# A helical minibinder against a Xanthocytophaga response regulator

A loop tyrosine, set among aliphatic and acidic side chains, is the most distinctive residue of this site on a response regulator from Xanthocytophaga.

Target sequence: MQEKLLIIQTESSVIKTFEAVLGSEYKLIIKNDGLEAIDWLEKGNHADLIIADAGMPYLNSVDFIKELRSNIAHRNTPILILSDLDKVTERNLYIHAGATDFAIKPLSKSQLKQRIRQLLGKSTIDSQDVLLAS

Starting minibinder, 64 residues: SKMEELEKIRAILIAQIQFYWDLKMASGGEVRARATEKLRELHARLKAVDAMMEEVRKEIEAAQ

In silico complex, binder last:
């Protein structure tokens, strides 16, 4: 069974990179903003991990995170926030809203894969190099 | 101008989305359900406005 990654991203070049790096291992669900993502989830769909650009349009990412955490169906879904800015106050804001992890762009292909594998394992078991040893 | 009109409509839609988002987050039951449906409607309109604005930008660039 292939894990589903819900990816909220607007830039087509970034989307193509995600598809190239992750598409053989994961089922990728691409949404261009947080409202699209919420609508998809509210229709009864589920994701094993959510990867969200901090700069998503229309709905700010803090409000997006809070909405997910208020819904019992998605309350424990790991959320990785990707941001262009490394500011302690911004990181703390996302973590306090309920994000699972926060990373500064750009990430190398291997860094991205490692983070995803850790987050998928973090919800069920400690990561003891399972992703790297596979 | 057409672009200025679309920008005004877009600003109104953004304000309405923020209002109904706040209502949804503060509500349960039928009120939350109605706010959710209104947000879907507003979101669809906003995407349409953004698409129109993109077409206007292309027309302006092509005329230059």
């Amino acid at each position: 069974m292939q894990e589903k990654l819900l990816i909220i991203q607007t830039e087509s070049s970034v989307i193509k990179t995600f598809e190239a790096v992750l598409g053989s291992e994961y089922k990728l669900i691409i949404k261009n903003d947080g409202l699209e993502a919420i609508d998809w989830l509210e229709k009864g769909n589920h994701a094993d991990l959510i990867i969200a650009d901090a700069g998503m349009p229309y709905l700010n990412s803090v409000d997006f995170i809070k909405e997910l955490r208020s819904n019992i169906a998605h309350r424990n879904t790991p959320i990785l926030i990707l941001s262009d800015l490394d500011k302690v106050t911004e990181r703390n804001l996302y973590i306090h809203a309920g994000a699972t992890d926060f990373a500064i762009k750009p990430l190398s292909k291997s860094q991205l894969k490692q983070r995803i594998r850790q987050l998928l394992g973090k919800s069920t078991i400690d990561s003891q190099d399972v992703l790297l040893a596979s | 101008s057409k672009m200025e009109e679309l920008e005004k409509i877009r600003a109104i839609l953004i304000a309405q989305i923020q209002f109904y988002w706040d209502l949804k987050m503060a509500s349960g039951g039928e009120v939350r359900a109605r706010a959710t449906e209104k947000l879907r409607e507003l979101h669809a309109r906003l995407k349409a406005v953004d698409a129109m604005m993109e077409e206007v930008r292309k027309e302006i660039e092509a005329a230059q």

All structures here are modeled, and every effect on binding is a computed estimate, untested by experiment. Each step makes one change to the current lead, the best binder so far.

## Step 1: I14L

In the I14L variant, the binder's predicted hold on the target is stronger. The starting design has no reliable placement on the target, whereas L14, in binder helix 1, rests against target Y58. Moving the side chain's branch outward may suit the ring, though there are no earlier contacts to compare. I14L is carried forward.

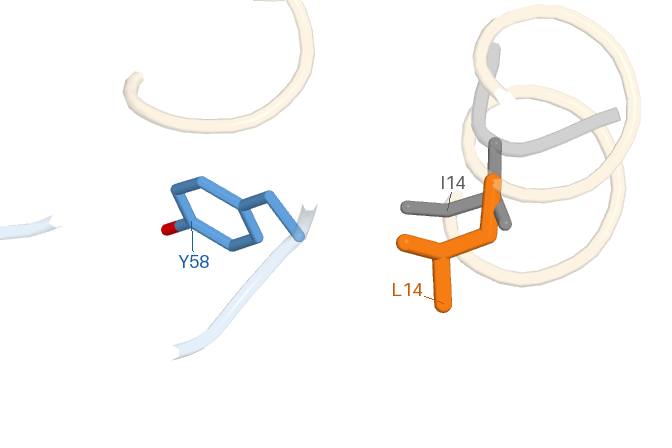
I14L beside target Y58, with the old side chain in gray, the new one in orange and the target in blue. The close-ups each come from a single predicted structure, whose polar contacts are dashed; only those that persist from model to model count as bonds in the text.

## Step 2: D50E

Our model suggests that D50E severely hinders recognition of the target. D50, in binder helix 2, lies against target Y58 and hydrogen-bonds to it; with glutamate, the complex cannot be modeled with confidence. The charge is the same, so the extra methylene probably misplaces the carboxylate. D50 stays.

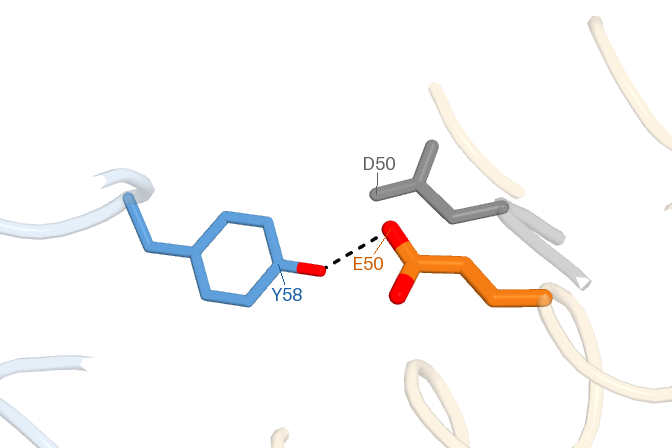
D50E and target Y58.

## Step 3: Q18K

Introduced into the current lead, Q18K produces a predicted gain in binding. The glutamine in binder helix 1 only grazes target N60 and D63, while lysine forms a salt bridge with D63. Turning a marginal contact into a charge pair plausibly explains the gain, and the change is kept.

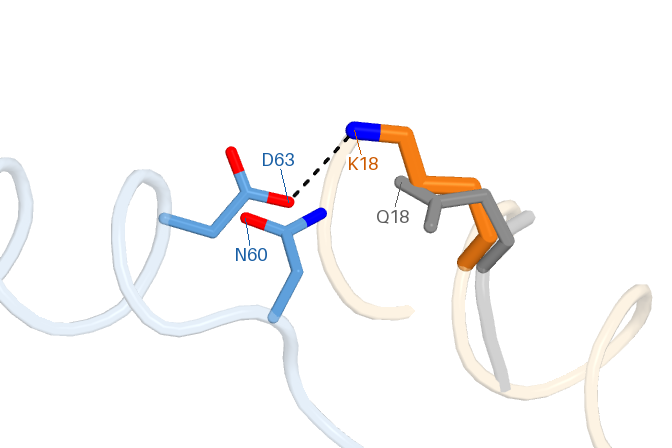
Q18K with target N60 and D63.

## Step 4: L46F

Computed affinity following L46F decreases sharply relative to the current lead. Leucine in binder helix 2 sits against target Y58, but phenylalanine leaves the binder without a dependable docking arrangement. Its large, rigid ring may not fit beside the tyrosine. The change is dropped.

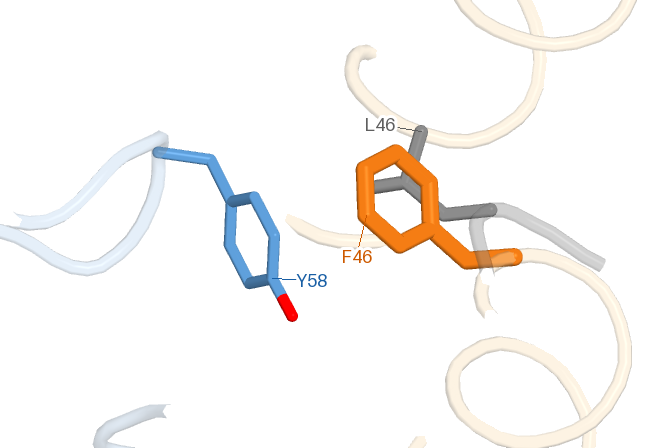
L46F beside target Y58.

## Step 5: L46A

The expected effect of L46A is that binding gets much stronger. Alanine still touches target Y58, as leucine does, and binder I17 shifts its contact from target L35 to Y58. Removing leucine may let the helices settle more comfortably around the ring. This variant becomes the current lead.

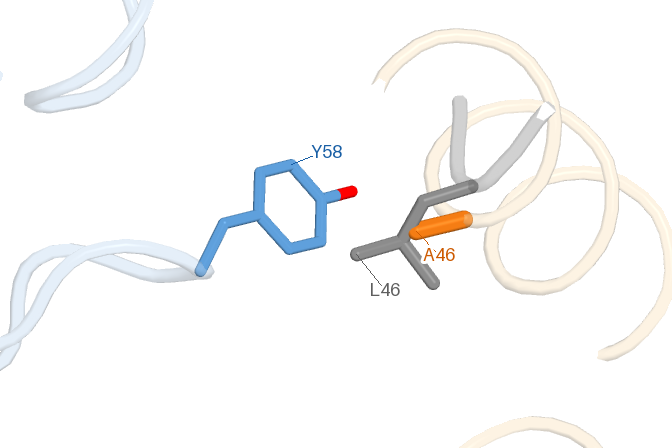
L46A beside target Y58.

## Step 6: M25Q

In the M25Q variant, the binder's modeled hold on the target is essentially unchanged. Methionine in binder helix 1 leans on target E67, and glutamine hydrogen-bonds to that residue instead. The polar contact seems worth about as much as the packing it replaces. M25 remains.

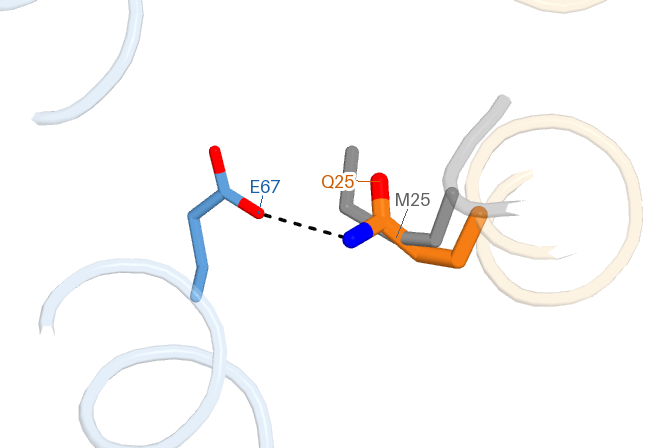
M25Q and target E67.

## Step 7: A46I

Our model suggests that A46I has little effect on recognition. Isoleucine keeps alanine's contact with target Y58, while binder I17 returns from Y58 to target L35. Neither small size nor the I17 shift alone therefore explains alanine's advantage over leucine. Shape may matter, since isoleucine branches nearer the backbone than leucine or phenylalanine. The current lead keeps A46.

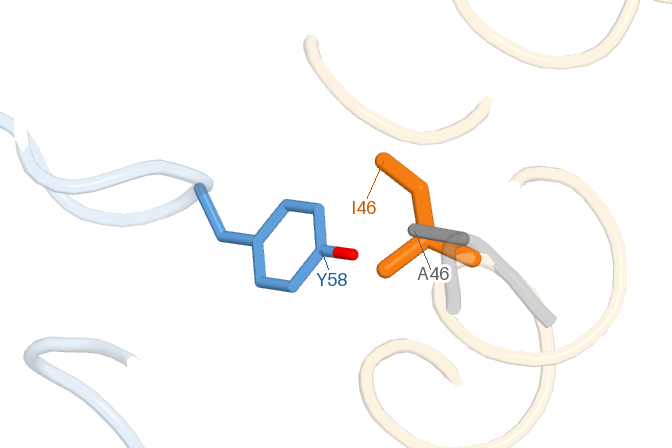
A46I beside target Y58.

## Step 8: I17L

Introduced into the current lead, I17L produces no appreciable change in predicted binding. Either isomer reaches from binder helix 1 to target Y58, suggesting that this hydrophobic contact tolerates both branching patterns. I17 is retained.

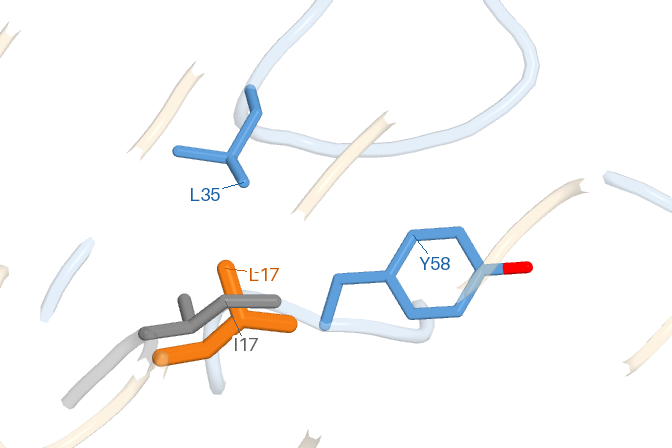
I17L with target L35 and Y58.

## Step 9: H43I

Following H43I, computed affinity falls far below that of the current lead. Histidine in binder helix 2 fits against target D33, L35 and Y58 and hydrogen-bonds to D33. Isoleucine preserves the L35 and Y58 contacts but loses D33, which its nonpolar side chain cannot hydrogen-bond to.

New salt bridges, from binder R32 to target E42 and E67 and from binder K47 to target D33, do not compensate. This suggests that histidine's polar contact is especially valuable, and H43 stays.

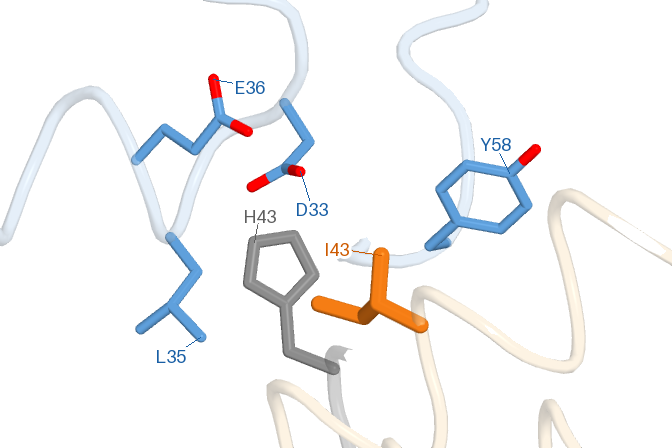
H43I among target D33, L35, E36 and Y58.

## Step 10: W21H

The expected effect of W21H is that binding gets neither much stronger nor much weaker. Tryptophan in binder helix 1 covers target L35, I38, L59, D63 and E67. The smaller histidine gives up L35 and I38 but adds a hydrogen bond to E67. Salt bridges also appear from binder K24 to target E67 and from binder R40 to target E42, so polar gains may offset the lost hydrophobic packing. W21 remains.

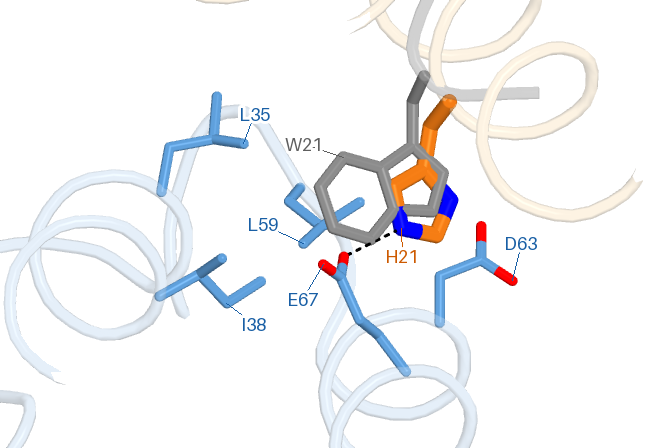
W21H among target L35, I38, L59, D63 and E67.

## Step 11: R40E

In the R40E variant, the binder's predicted hold on the target is weaker. Arginine in binder helix 2 forms a salt bridge with target D39, whereas glutamate finds no lasting partner. The reversal removes an attraction and may add repulsion from this acidic surface. R40 is retained.

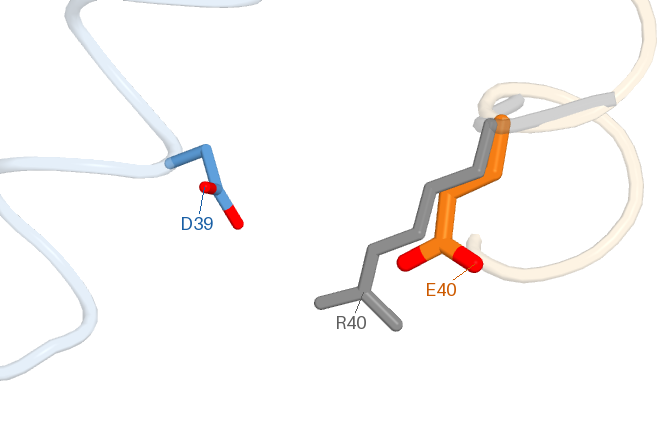
R40E and target D39.

## Step 12: K47T

Our model suggests that K47T hinders recognition of the target. Lysine in binder helix 2 lies along target Y58 and forms a salt bridge with target E36. The short, neutral threonine keeps only the tyrosine contact. The missing bridge is the probable cost, even though binder I17 picks up target L35 and binder R32 pairs with target E67. The change is dropped.

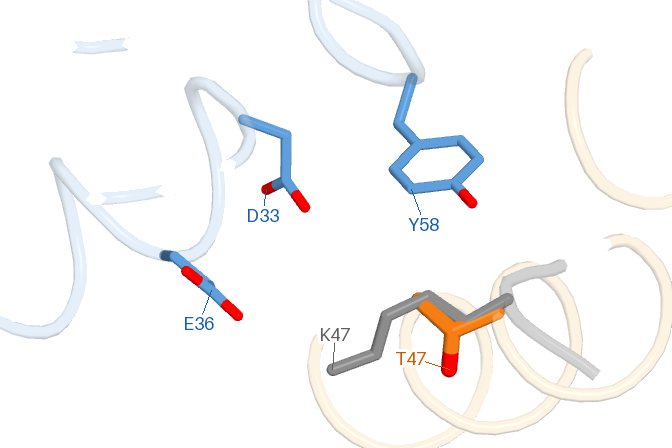
K47T with target D33, E36 and Y58.

## Step 13: K47H

Introduced into the current lead, K47H produces a large predicted loss in binding. Histidine maintains contact with target Y58 but trades the salt bridge to target E36 for a hydrogen bond to target D33. This again points to lysine's reach and charge, although the contacts do not explain why the loss exceeds threonine's. K47 stays.

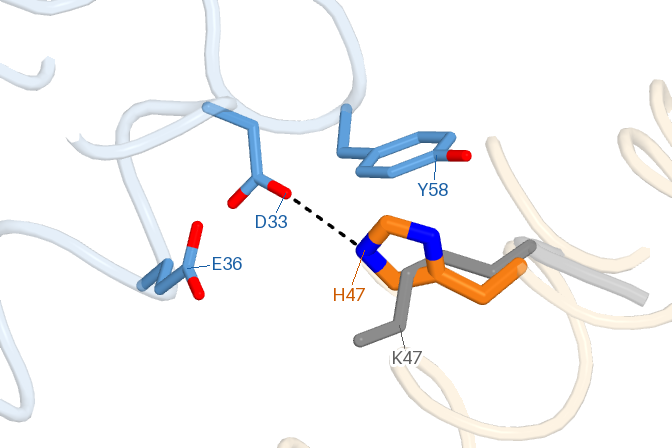
K47H with target D33, E36 and Y58.

## Step 14: K24R

Computed affinity following K24R is maintained at about the level of the current lead. Lysine in binder helix 1 forms a salt bridge with target E42, and arginine's broader charged group engages target E67 as well. The added pairing brings no evident benefit, so K24 remains.

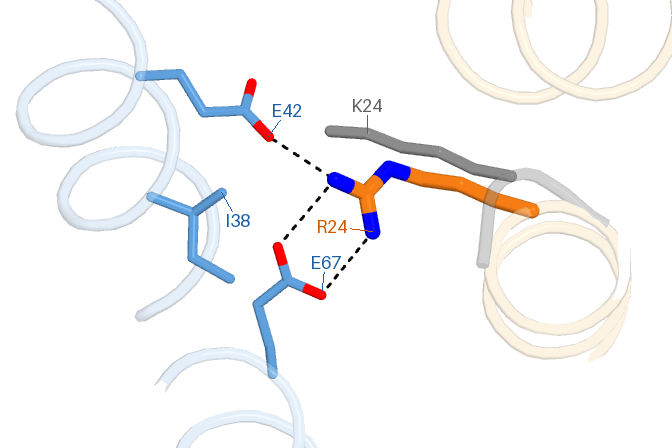
K24R with target I38, E42 and E67.

## Step 15: K24I

The expected effect of K24I is that binding stays about the same. Isoleucine loses the bridge to target E42 and makes no persistent contact of its own, while binder L39 comes to rest on target L35. Taken with the arginine result, this suggests that charge pairs here contribute little overall, perhaps because water competes for them. The current lead keeps K24.

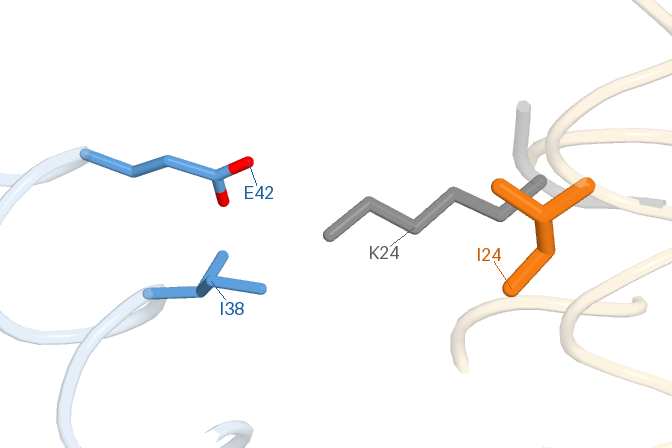
K24I with target I38 and E42.

## Step 16: R10Y

In the R10Y variant, the binder's modeled hold on the target is weaker. Arginine in binder helix 1 only brushes target P57 and Y58. The new tyrosine presses against Y58, but binder D50 loses its packing there, so the added ring may disturb a more useful contact. The change is dropped.

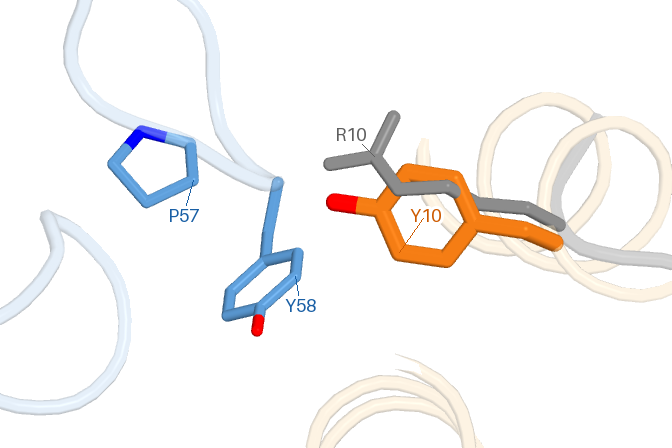
R10Y with target P57 and Y58.

## The final design

The best design overall comes from step 5 and carries I14L, Q18K and L46A. It is predicted to bind far better than the starting design, and its interface is modeled with confidence.

Final sequence: SKMEELEKIRAILLAQIKFYWDLKMASGGEVRARATEKLRELHARAKAVDAMMEEVRKEIEAAQ

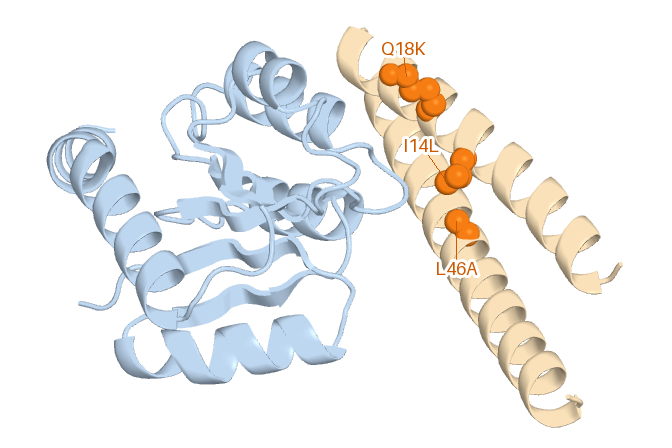
The whole final complex, with the target in pale blue, the binder in pale orange and the side chains that differ from the start as orange spheres.

## What this target wants from a binder

The predictions favor a close fit around target Y58, supplied by binder L14 and I17 in helix 1 and H43, A46, K47 and D50 in helix 2. They prefer leucine over isoleucine at 14, accept either at 17, and favor alanine or isoleucine at 46. Position 50 does better with the short, hydrogen-bonding aspartate.

Around that core, they favor complementing the target's acids: binder K18 with D63, R40 with D39, K47 with E36, and H43 hydrogen-bonded to D33. Binder positions 21, 24 and 25 are more permissive, accepting histidine, arginine or isoleucine, and glutamine, respectively. Binder D22 sits near the like-charged target D63, but no step tests whether that matters.

The modeled results argue against leucine or phenylalanine at binder position 46, tyrosine at 10, glutamate at 40 or 50, and giving up the native polar contacts at 43 and 47. In these predictions, new salt bridges elsewhere do not make up for losing a well-placed interaction beside the target's tyrosine.